Antibody variants against UPF0342 protein BK133_09445

The target is UPF0342 protein BK133_09445: MNIHDKAYELAKALKESEEANLLKLAKEAAQADAEAKSMLDDFRERQAFLQQKMMAGEEPSAEDMEKMNKLYETISANPLIGKLLDAERRFAVVFEDVNRIISDVLKSIVD

The starting antibody Fv, numbered sequentially along each chain: VH: EVTLKESGPALVKPTQTLTLTCTFSGFSLSTSGLGVGWIRQPPGKALEWLANIFWKGKTNYNPSLKNRLTISKDTSKNQVVLTMTNMDPVDTATYYCARTSNGIFLVWGQGTMVTVSS VL: DIQMTQSPSSLSASVGDRVTITCLASEDISNYLAWYQQKPGKAPKLLIYAADKLESGVPSRFSGSGSGTDYTLTISSLQPEDFATYYCQQYYTKPYTFGGGTKVEIK

Backbone model:
């Protein structure tokens, strides 16, 4: 049995899963919409700003958090972004399940 | 307070181009998540969405009218302009502009009646 | 395009009556539905968004319900200022489309 061959088979199964296909379609739909894409770009830019600030040792201000919360509320109300966020959550569950299976093997060896 | 007001000609002849201006106050179209849209209502009939323009200048058009519509903005003047080509008597309607987000029309102008007739 | 069918097209009611207006979408719109009130010679006013969320400043006698393709606007106790035409609108997908309207008249 070749572990690398089985790993490629797993990767292919993940890529071809219903969850991955729905995520790809939802992402393409949001990227194709001018309003949704602009909202996502603004939200991710704000996320990156806050992450960089925290990595530099600064705490986000109350104003920073207020702006982020309001922006999240706005994008969550968008039909295309809502569908994308749901698809991301569903795929994340699948990915975490796979990680847990692999991690259980390591735990059984080290115990 | 958010307000919007439409301005333009009340009478247009068939084949002419209609230009409508929406002047607004109480918000800036440079603010993330905001847009201005245009909706029309023929006398005694249902509302029809025409076009939106968003804070980054991107636009969406009703596909049935896409080749006839252009929407633009002048953020410094708090104005949005709608141009509609090749007007026909069936385009007779009250034209509204509205503040929009996520496809909801939150605050509307009073509307301007445009009649297309010889 | 998603077709929005309102019923009834008109109704007559008295002050204090409970009024129910329905809106049927041609496909599932996942609660991306708004209700507007329009009085004669006036612009529409947003009442409800997301099928059941009341816009700020709208009286609590207005409520929305439904899911999937079937949606309802209810006025629990009709007031004199509520005589108007009501429109539903889907914003699930473009083009955004409106129902044909329901005119609420005094009996």
């Amino acid at each position: 049995m070749n572990i690398h061959d089985k790993a490629y088979e797993l990767a292919k199964a993940l890529k071809e899963s219903e969850e991955a296909n729905l995520l790809k379609l939802a992402k393409e739909a949001a990227q194709a919409d001018a309003e949704a894409k602009s909202m996502l770009d603004d939200f991710r830019e704000r996320q990156a700003f806050l992450q960089q600030k925290m990595m530099a040792g600064e705490e986000p201000s109350a104003e920073d958090m207020e702006k982020m919360n309001k922006l999240y509320e706005t994008i969550s109300a968008n039909p295309l972004i809502g569908k994308l966020l749901d698809a991301e959550r569903r795929f994340a569950v699948v990915f975490e399940d796979v990680n847990r299976i692999i991690s259980d093997v390591l735990k059984s060896i080290v115990d | 307070e958010v307000t919007l007001k439409e301005s333009g000609p009340a009478l247009v002849k068939p084949t002419q181009t209609l230009t409508l201006t929406c002047t607004f106050s109480g918000f800036s179209l440079s603010t993330s998540g905001l847009g201005v849209g245009w909706i029309r209502q023929p006398p005694g009939k249902a509302l029809e969405w025409l076009a939106n323009i968003f804070w980054k200048g991107k636009t969406n058009y009703n596909p049935s009218l896409k080749n006839r519509l252009t929407i633009s903005k002048d953020t410094s003047k708090n104005q949005v302009v709608l141009t509609m080509t090749n007007m026909d008597p069936v385009d007779t309607a009250t034209y509204y502009c509205a503040r929009t987000s996520n496809g909801i029309f939150l605050v509307w102008g009073q509307g301007t009646m445009v009649t297309v007739s010889s | 395009d998603i077709q929005m069918t309102q019923s009834p097209s008109s109704l007559s009611a008295s002050v204090g009556d409970r009024v129910t207006i329905t809106c049927l979408a041609s496909e599932d719109i996942s609660n991306y539905l708004a209700w507007y009130q329009q009085k004669p010679g006036k612009a529409p006013k947003l009442l409800i968004y997301a099928a059941d969320k009341l816009e700020s400043g709208v009286p609590s006698r207005f409520s929305g319900s439904g899911s999937g393709t079937d949606y309802t606007l209810t006025i629990s106790s009709l007031q004199p200022e509520d005589f108007a035409t009501y429109y539903c609108q889907q914003y699930y997908t473009k083009p955004y489309t409106f129902g044909g309207g329901t005119k609420v008249e005094i009996k």

All structures and binding effects described here are computed, not measured.

The first step puts glycine in place of heavy Phe54 and isoleucine in place of light Tyr91. Predicted affinity falls sharply. In the starting design, heavy Phe54 rests against target Glu35 and light Tyr91 grazes target Pro79, whereas the variant cannot be placed reliably. Losing either ring could be responsible. The start remains the best design so far.

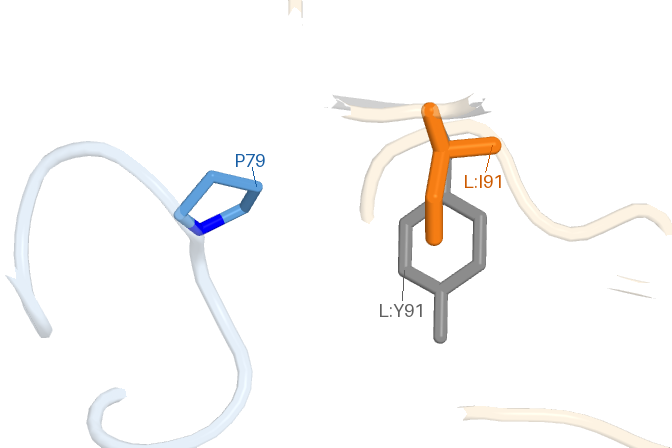
Isoleucine (orange) in place of light Tyr91 (gray), overlaid on the earlier pose, with target Pro79 in blue. Throughout, dashed lines are the polar contacts of just the one model drawn; only those that persist from model to model count as bonds in the text.

The second step puts arginine in place of heavy Gly103, leucine in place of light Tyr91 and asparagine in place of light Lys94. Against the best design so far, the variant is predicted to bind much more weakly. It has no dependable pose. Arginine may crowd the spot where glycine skims target Glu35, and asparagine lacks the charge for lysine's salt bridge to target Asp33, but the three effects cannot be separated.

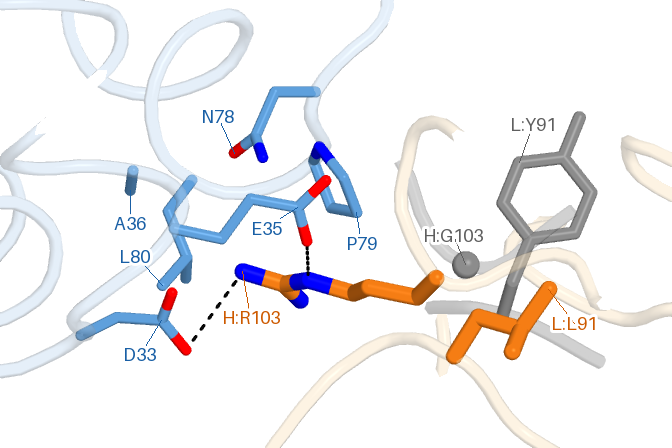
Arginine at heavy 103 and leucine at light 91, with target Asp33, Glu35 and Pro79.

With phenylalanine in place of heavy Asn102, binding is likely to be far poorer. This CDR-H3 asparagine makes a backbone hydrogen bond to target Glu35, bonds to target Asn78 and the backbone of target Thr74, and lies against target Met39 and Ala77. The variant's position is uncertain. A bulky ring with no hydrogen-bonding groups probably fits this polar niche badly.

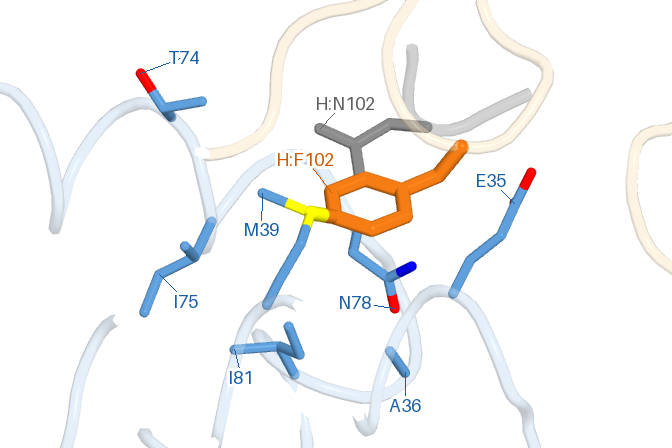
Phenylalanine at heavy 102, with target Glu35, Met39, Thr74 and Asn78.

The fourth step puts isoleucine in place of heavy Trp55. In the modelled complex, the variant binds much less favorably than the best design so far. Tryptophan covers target Ser38 and Met39 and hydrogen-bonds to target Asp42. Isoleucine offers neither the broad face nor the ring NH, which may be why no clear binding mode emerges.

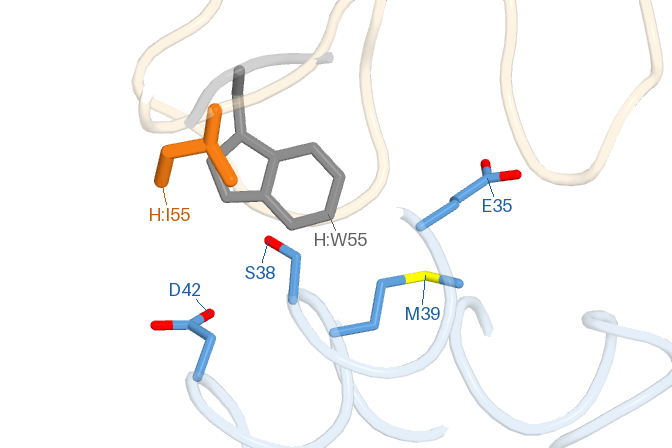
Isoleucine at heavy 55, with target Ser38, Met39 and Asp42.

The fifth step combines leucine in place of heavy Asn60, valine in place of heavy Ser101 and leucine in place of light Tyr32. Predicted affinity drops steeply. Beforehand, heavy Asn60 brushes target Asp33 and Ala34, heavy Ser101 brushes target Glu35, Met39 and Thr74, and light Tyr32 sits against target Pro79. The new contacts are unresolved. Each edit removes a polar group, and any of them could contribute.

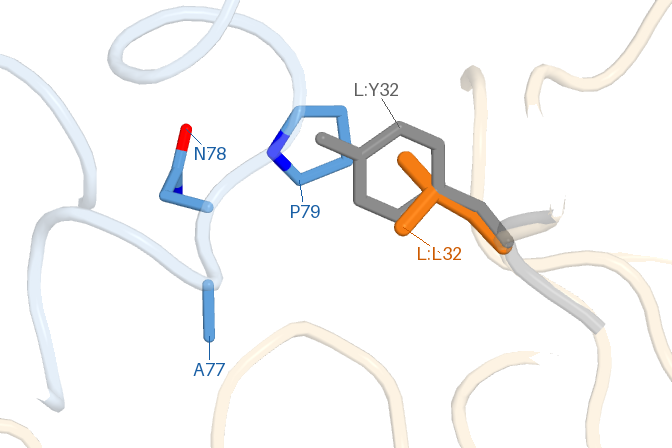
Leucine at light 32, overlaid on the earlier pose, with target Ala77, Asn78 and Pro79.

Next comes leucine in place of light Tyr92. This variant is expected to bind more weakly than the best design so far. The tyrosine makes only glancing contact with target Pro79 and Lys83, yet the variant has no trustworthy placement. A purely hydrocarbon side chain may be a poor neighbor for the charged lysine.

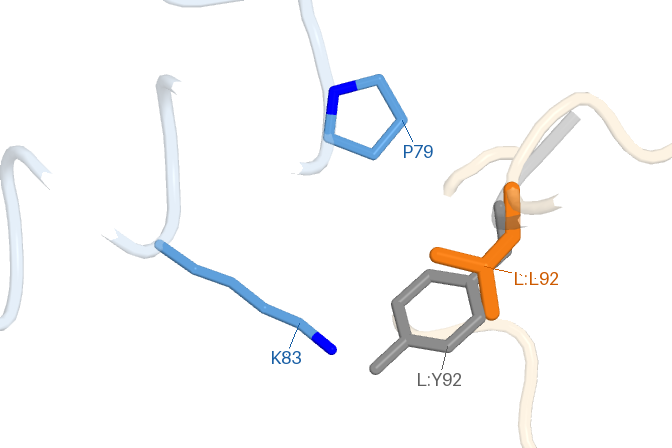
Leucine at light 92, with target Pro79 and Lys83.

With alanine in place of light Tyr32, binding is likely to be much poorer. The tyrosine leans on target Pro79, a favorable pairing of an aromatic face with a proline ring. The variant's contacts cannot be assigned, but a methyl group is presumably too small to supply that packing.

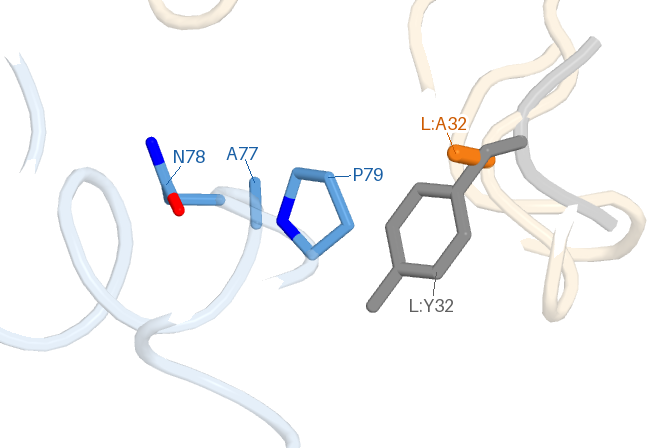
Alanine at light 32, with target Ala77, Asn78 and Pro79.

The eighth step puts glutamate in place of heavy Gly103 and phenylalanine in place of light Tyr32. Modelled with the target, the variant binds far less favorably than the best design so far. No reliable arrangement is found. Glutamate brings bulk and a like charge close to target Glu35, while phenylalanine keeps a ring for target Pro79 but drops the hydroxyl. Crowding or repulsion is plausible, though neither edit is tested alone.

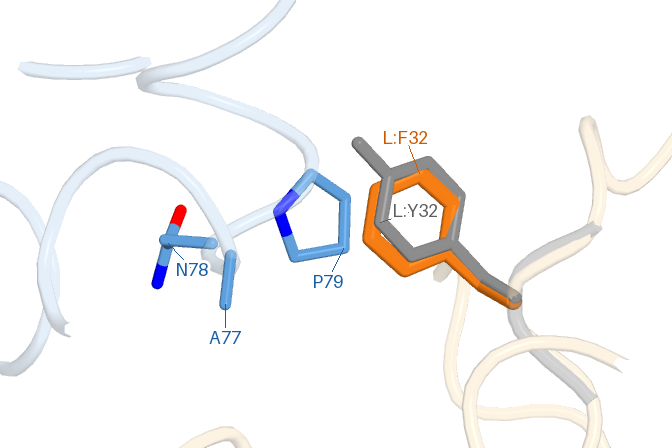
Phenylalanine at light 32, overlaid on the earlier pose, with target Ala77, Asn78 and Pro79.

The ninth step puts threonine in place of heavy Ser101. Predicted affinity goes up. Serine lightly touches target Glu35, Met39 and Thr74, and threonine retains only the contacts with Glu35 and Met39, so the contacts do not explain the gain. Its branched side chain may steady the loop beside heavy Asn102. The edit is carried forward.

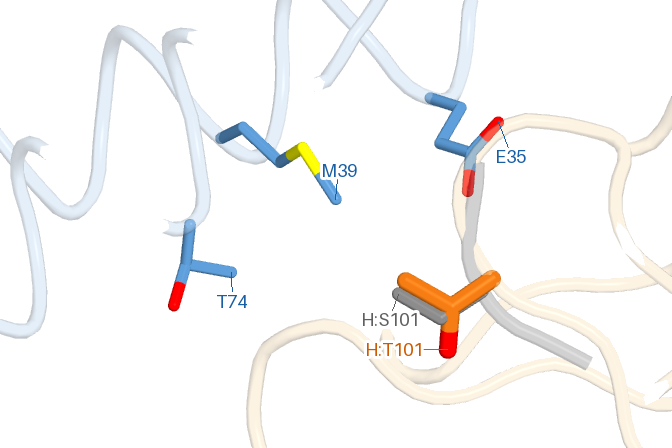
Threonine at heavy 101, with target Glu35, Met39 and Thr74.

The tenth step puts isoleucine in place of light Tyr91 and tyrosine in place of light Lys94. Compared with the best design so far, now bearing heavy Thr101, computed binding is much weaker. The variant lacks a credible pose. As in the second step, both the ring near target Pro79 and the charge paired with target Asp33 are removed, so their separate importance stays unknown.

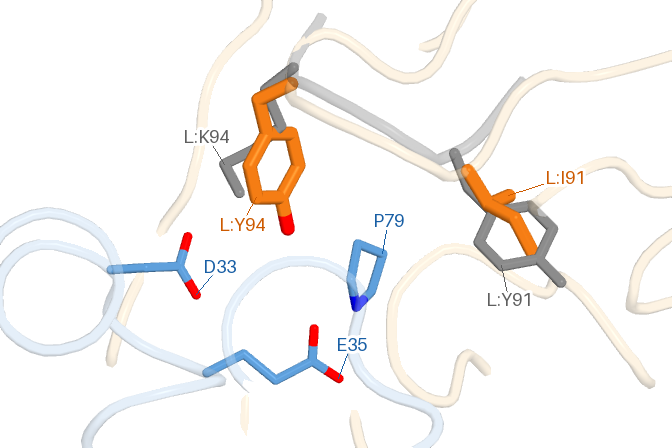
Isoleucine at light 91 and tyrosine at light 94, overlaid on the earlier pose, with target Asp33, Glu35 and Pro79.

With phenylalanine in place of light Tyr92, binding is likely to be far poorer. In the best design so far, this tyrosine lies against target Lys83, while the variant cannot be positioned with confidence. Only the hydroxyl is removed. Together with the leucine result, this suggests that the position needs a polar group facing the lysine.

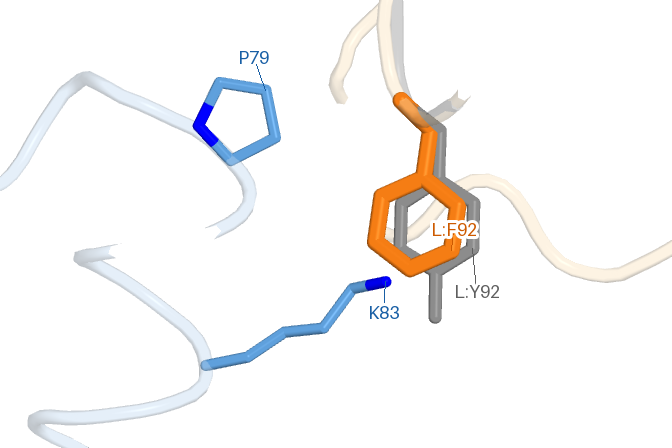
Phenylalanine at light 92, overlaid on the earlier pose, with target Pro79 and Lys83.

The twelfth step puts threonine in place of heavy Trp55, tyrosine in place of heavy Asn102 and tryptophan in place of light Tyr91. In the computed complex, binding is much less favorable than for the best design so far. The geometry is uncertain. The edits remove the ring over target Ser38, Met39 and Asp42, replace the amide bonded to target Asn78, and add bulk near target Pro79. Both heavy positions are sensitive to single edits in earlier steps, so either could account for the loss.

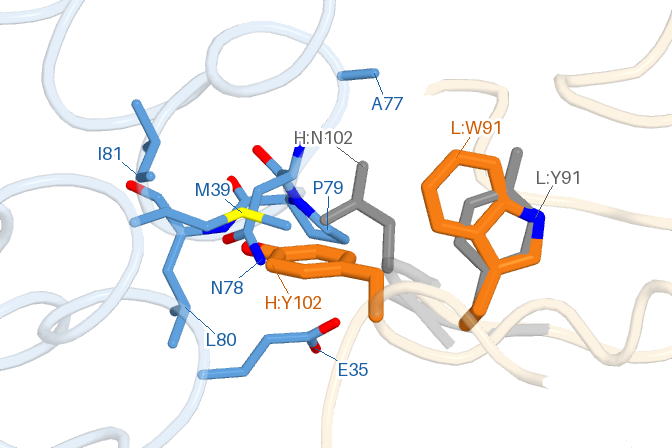
Tyrosine at heavy 102 and tryptophan at light 91, overlaid on the earlier pose, with target Glu35, Asn78 and Pro79.

The thirteenth step puts threonine in place of heavy Ser32, methionine in place of heavy Leu34 and threonine in place of light Tyr96. Predicted affinity rises. Heavy Thr32 keeps serine's hydrogen bond to target Asp42 and also packs against that residue. Heavy 34 has no lasting target contact before or after, and light 96 gives up a faint one with target Glu35. The extra methyl at heavy 32 may help, although its effect is not isolated. All three edits are carried forward.

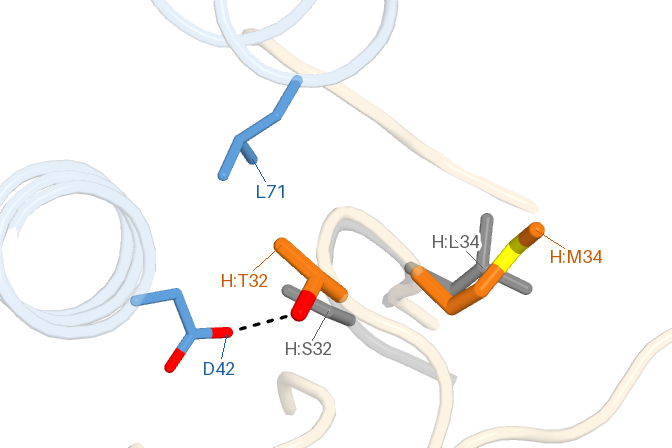
Threonine at heavy 32 and methionine at heavy 34, with target Asp42 and Leu71.

Next comes glycine in place of heavy Lys58. The variant is predicted to bind more tightly than the best design so far. Lysine rests on target Ala34 without forming a salt bridge to the target, and glycine scarcely reaches that alanine. Reduced contact does not itself explain the gain, but glycine may relax the CDR-H2 loop or avoid partly burying a charge. The edit is kept.

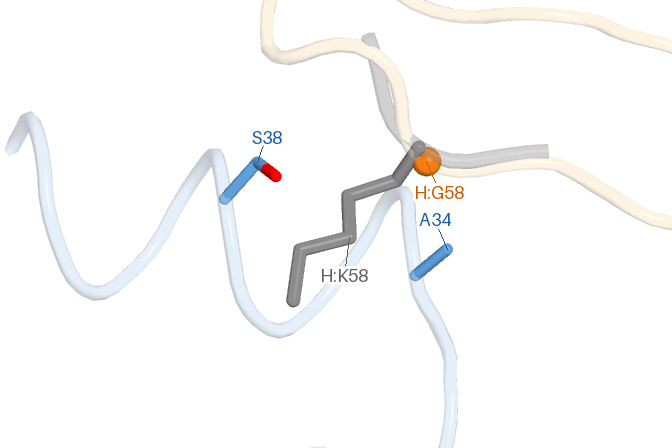
Glycine at heavy 58, with target Ala34 and Ser38.

With aspartate in place of light Tyr92 and tyrosine back in place of light Thr96, binding is likely to be better. Light Tyr92 by now both packs against and hydrogen-bonds to target Lys83, and aspartate replaces these contacts with a salt bridge. Neither residue at light 96 engages the target consistently. Elsewhere, heavy Asn60 gains hydrogen bonds to target Asp33 and the backbone of target Ala34, and light Tyr91 settles against target Pro79. The charge pair fits the polar preference inferred at light 92, though the restored tyrosine may contribute too. Both edits are kept.

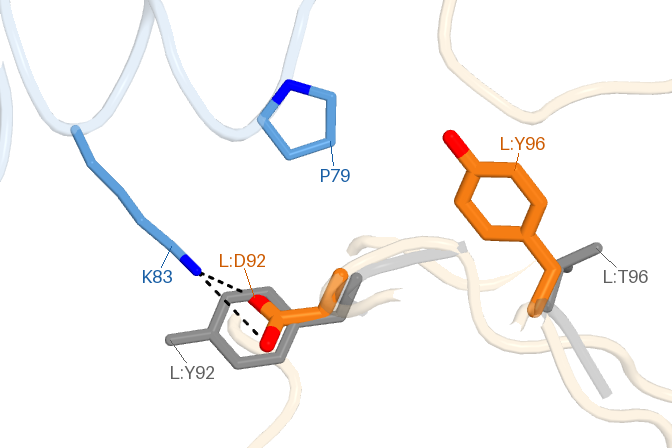
Aspartate at light 92 and tyrosine at light 96, with target Pro79 and Lys83.

The sixteenth step puts alanine in place of heavy Trp55 and isoleucine in place of light Tyr32. In the modelled complex, the variant binds far less favorably than the best design so far. Isoleucine still meets target Pro79, but alanine loses tryptophan's hold on target Ser38, Met39 and Asp42. Heavy Lys56 also loses its salt bridge to target Asp42, and heavy Asn60 its bond to the backbone of target Ala34, while heavy Thr32 gains contact with target Met39. This pattern suggests a loosened CDR-H2, though both edits may contribute. Neither is kept.

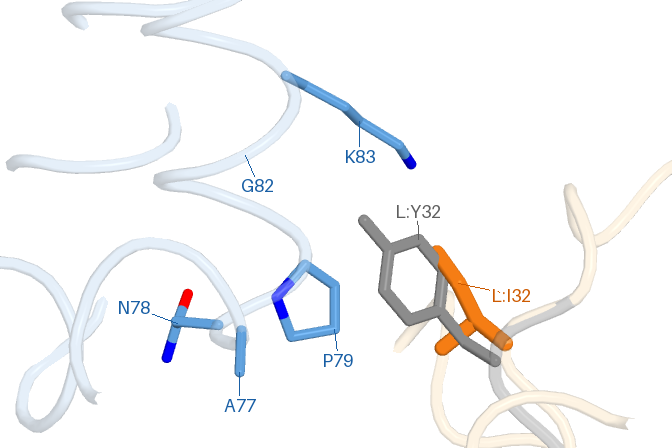
Isoleucine at light 32, with target Asn78, Pro79 and Lys83.

The best design overall comes from the fifteenth step: VH: EVTLKESGPALVKPTQTLTLTCTFSGFSLSTTGMGVGWIRQPPGKALEWLANIFWKGGTNYNPSLKNRLTISKDTSKNQVVLTMTNMDPVDTATYYCARTTNGIFLVWGQGTMVTVSS VL: DIQMTQSPSSLSASVGDRVTITCLASEDISNYLAWYQQKPGKAPKLLIYAADKLESGVPSRFSGSGSGTDYTLTISSLQPEDFATYYCQQYDTKPYTFGGGTKVEIK

It differs from the start by heavy Thr32, Met34, Gly58 and Thr101 and by light Asp92. Its predicted binding is far better, and its interface is modelled with confidence.

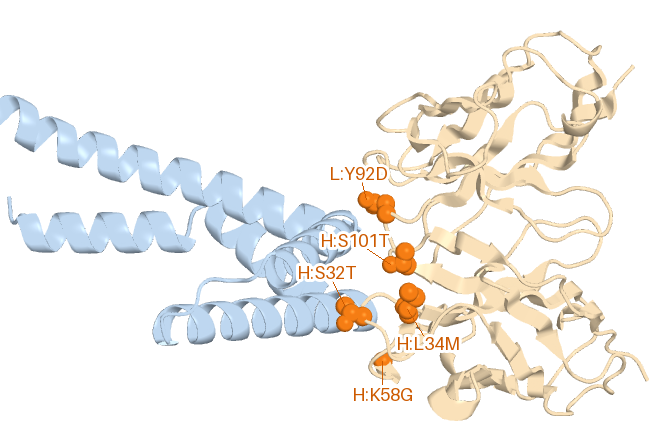
The final complex, with the target pale blue, the binder pale orange and side chains that differ from the start as orange spheres.

Against this target, the predictions favor tryptophan at heavy 55 to cover target Ser38 and Met39 and bond to Asp42, asparagine at heavy 102 for hydrogen bonds around target Glu35, Thr74 and Asn78, and tyrosine at light 32 against target Pro79. The rings of heavy Phe54 and light Tyr91 add packing, though they are varied only alongside other edits. Charged target residues are best met by polar or oppositely charged partners: heavy Thr32 and Lys56 for Asp42, heavy Asn60 and light Lys94 for Asp33, and light Asp92 for Lys83. Threonine at heavy 101 and glycine at heavy 58 are each favored despite little direct contact. The predictions disfavor smaller side chains at heavy 55, alanine at light 32, aromatic rings at heavy 102 and nonpolar residues at light 92, and, on the weaker evidence of combined edits, large charged residues at heavy 103.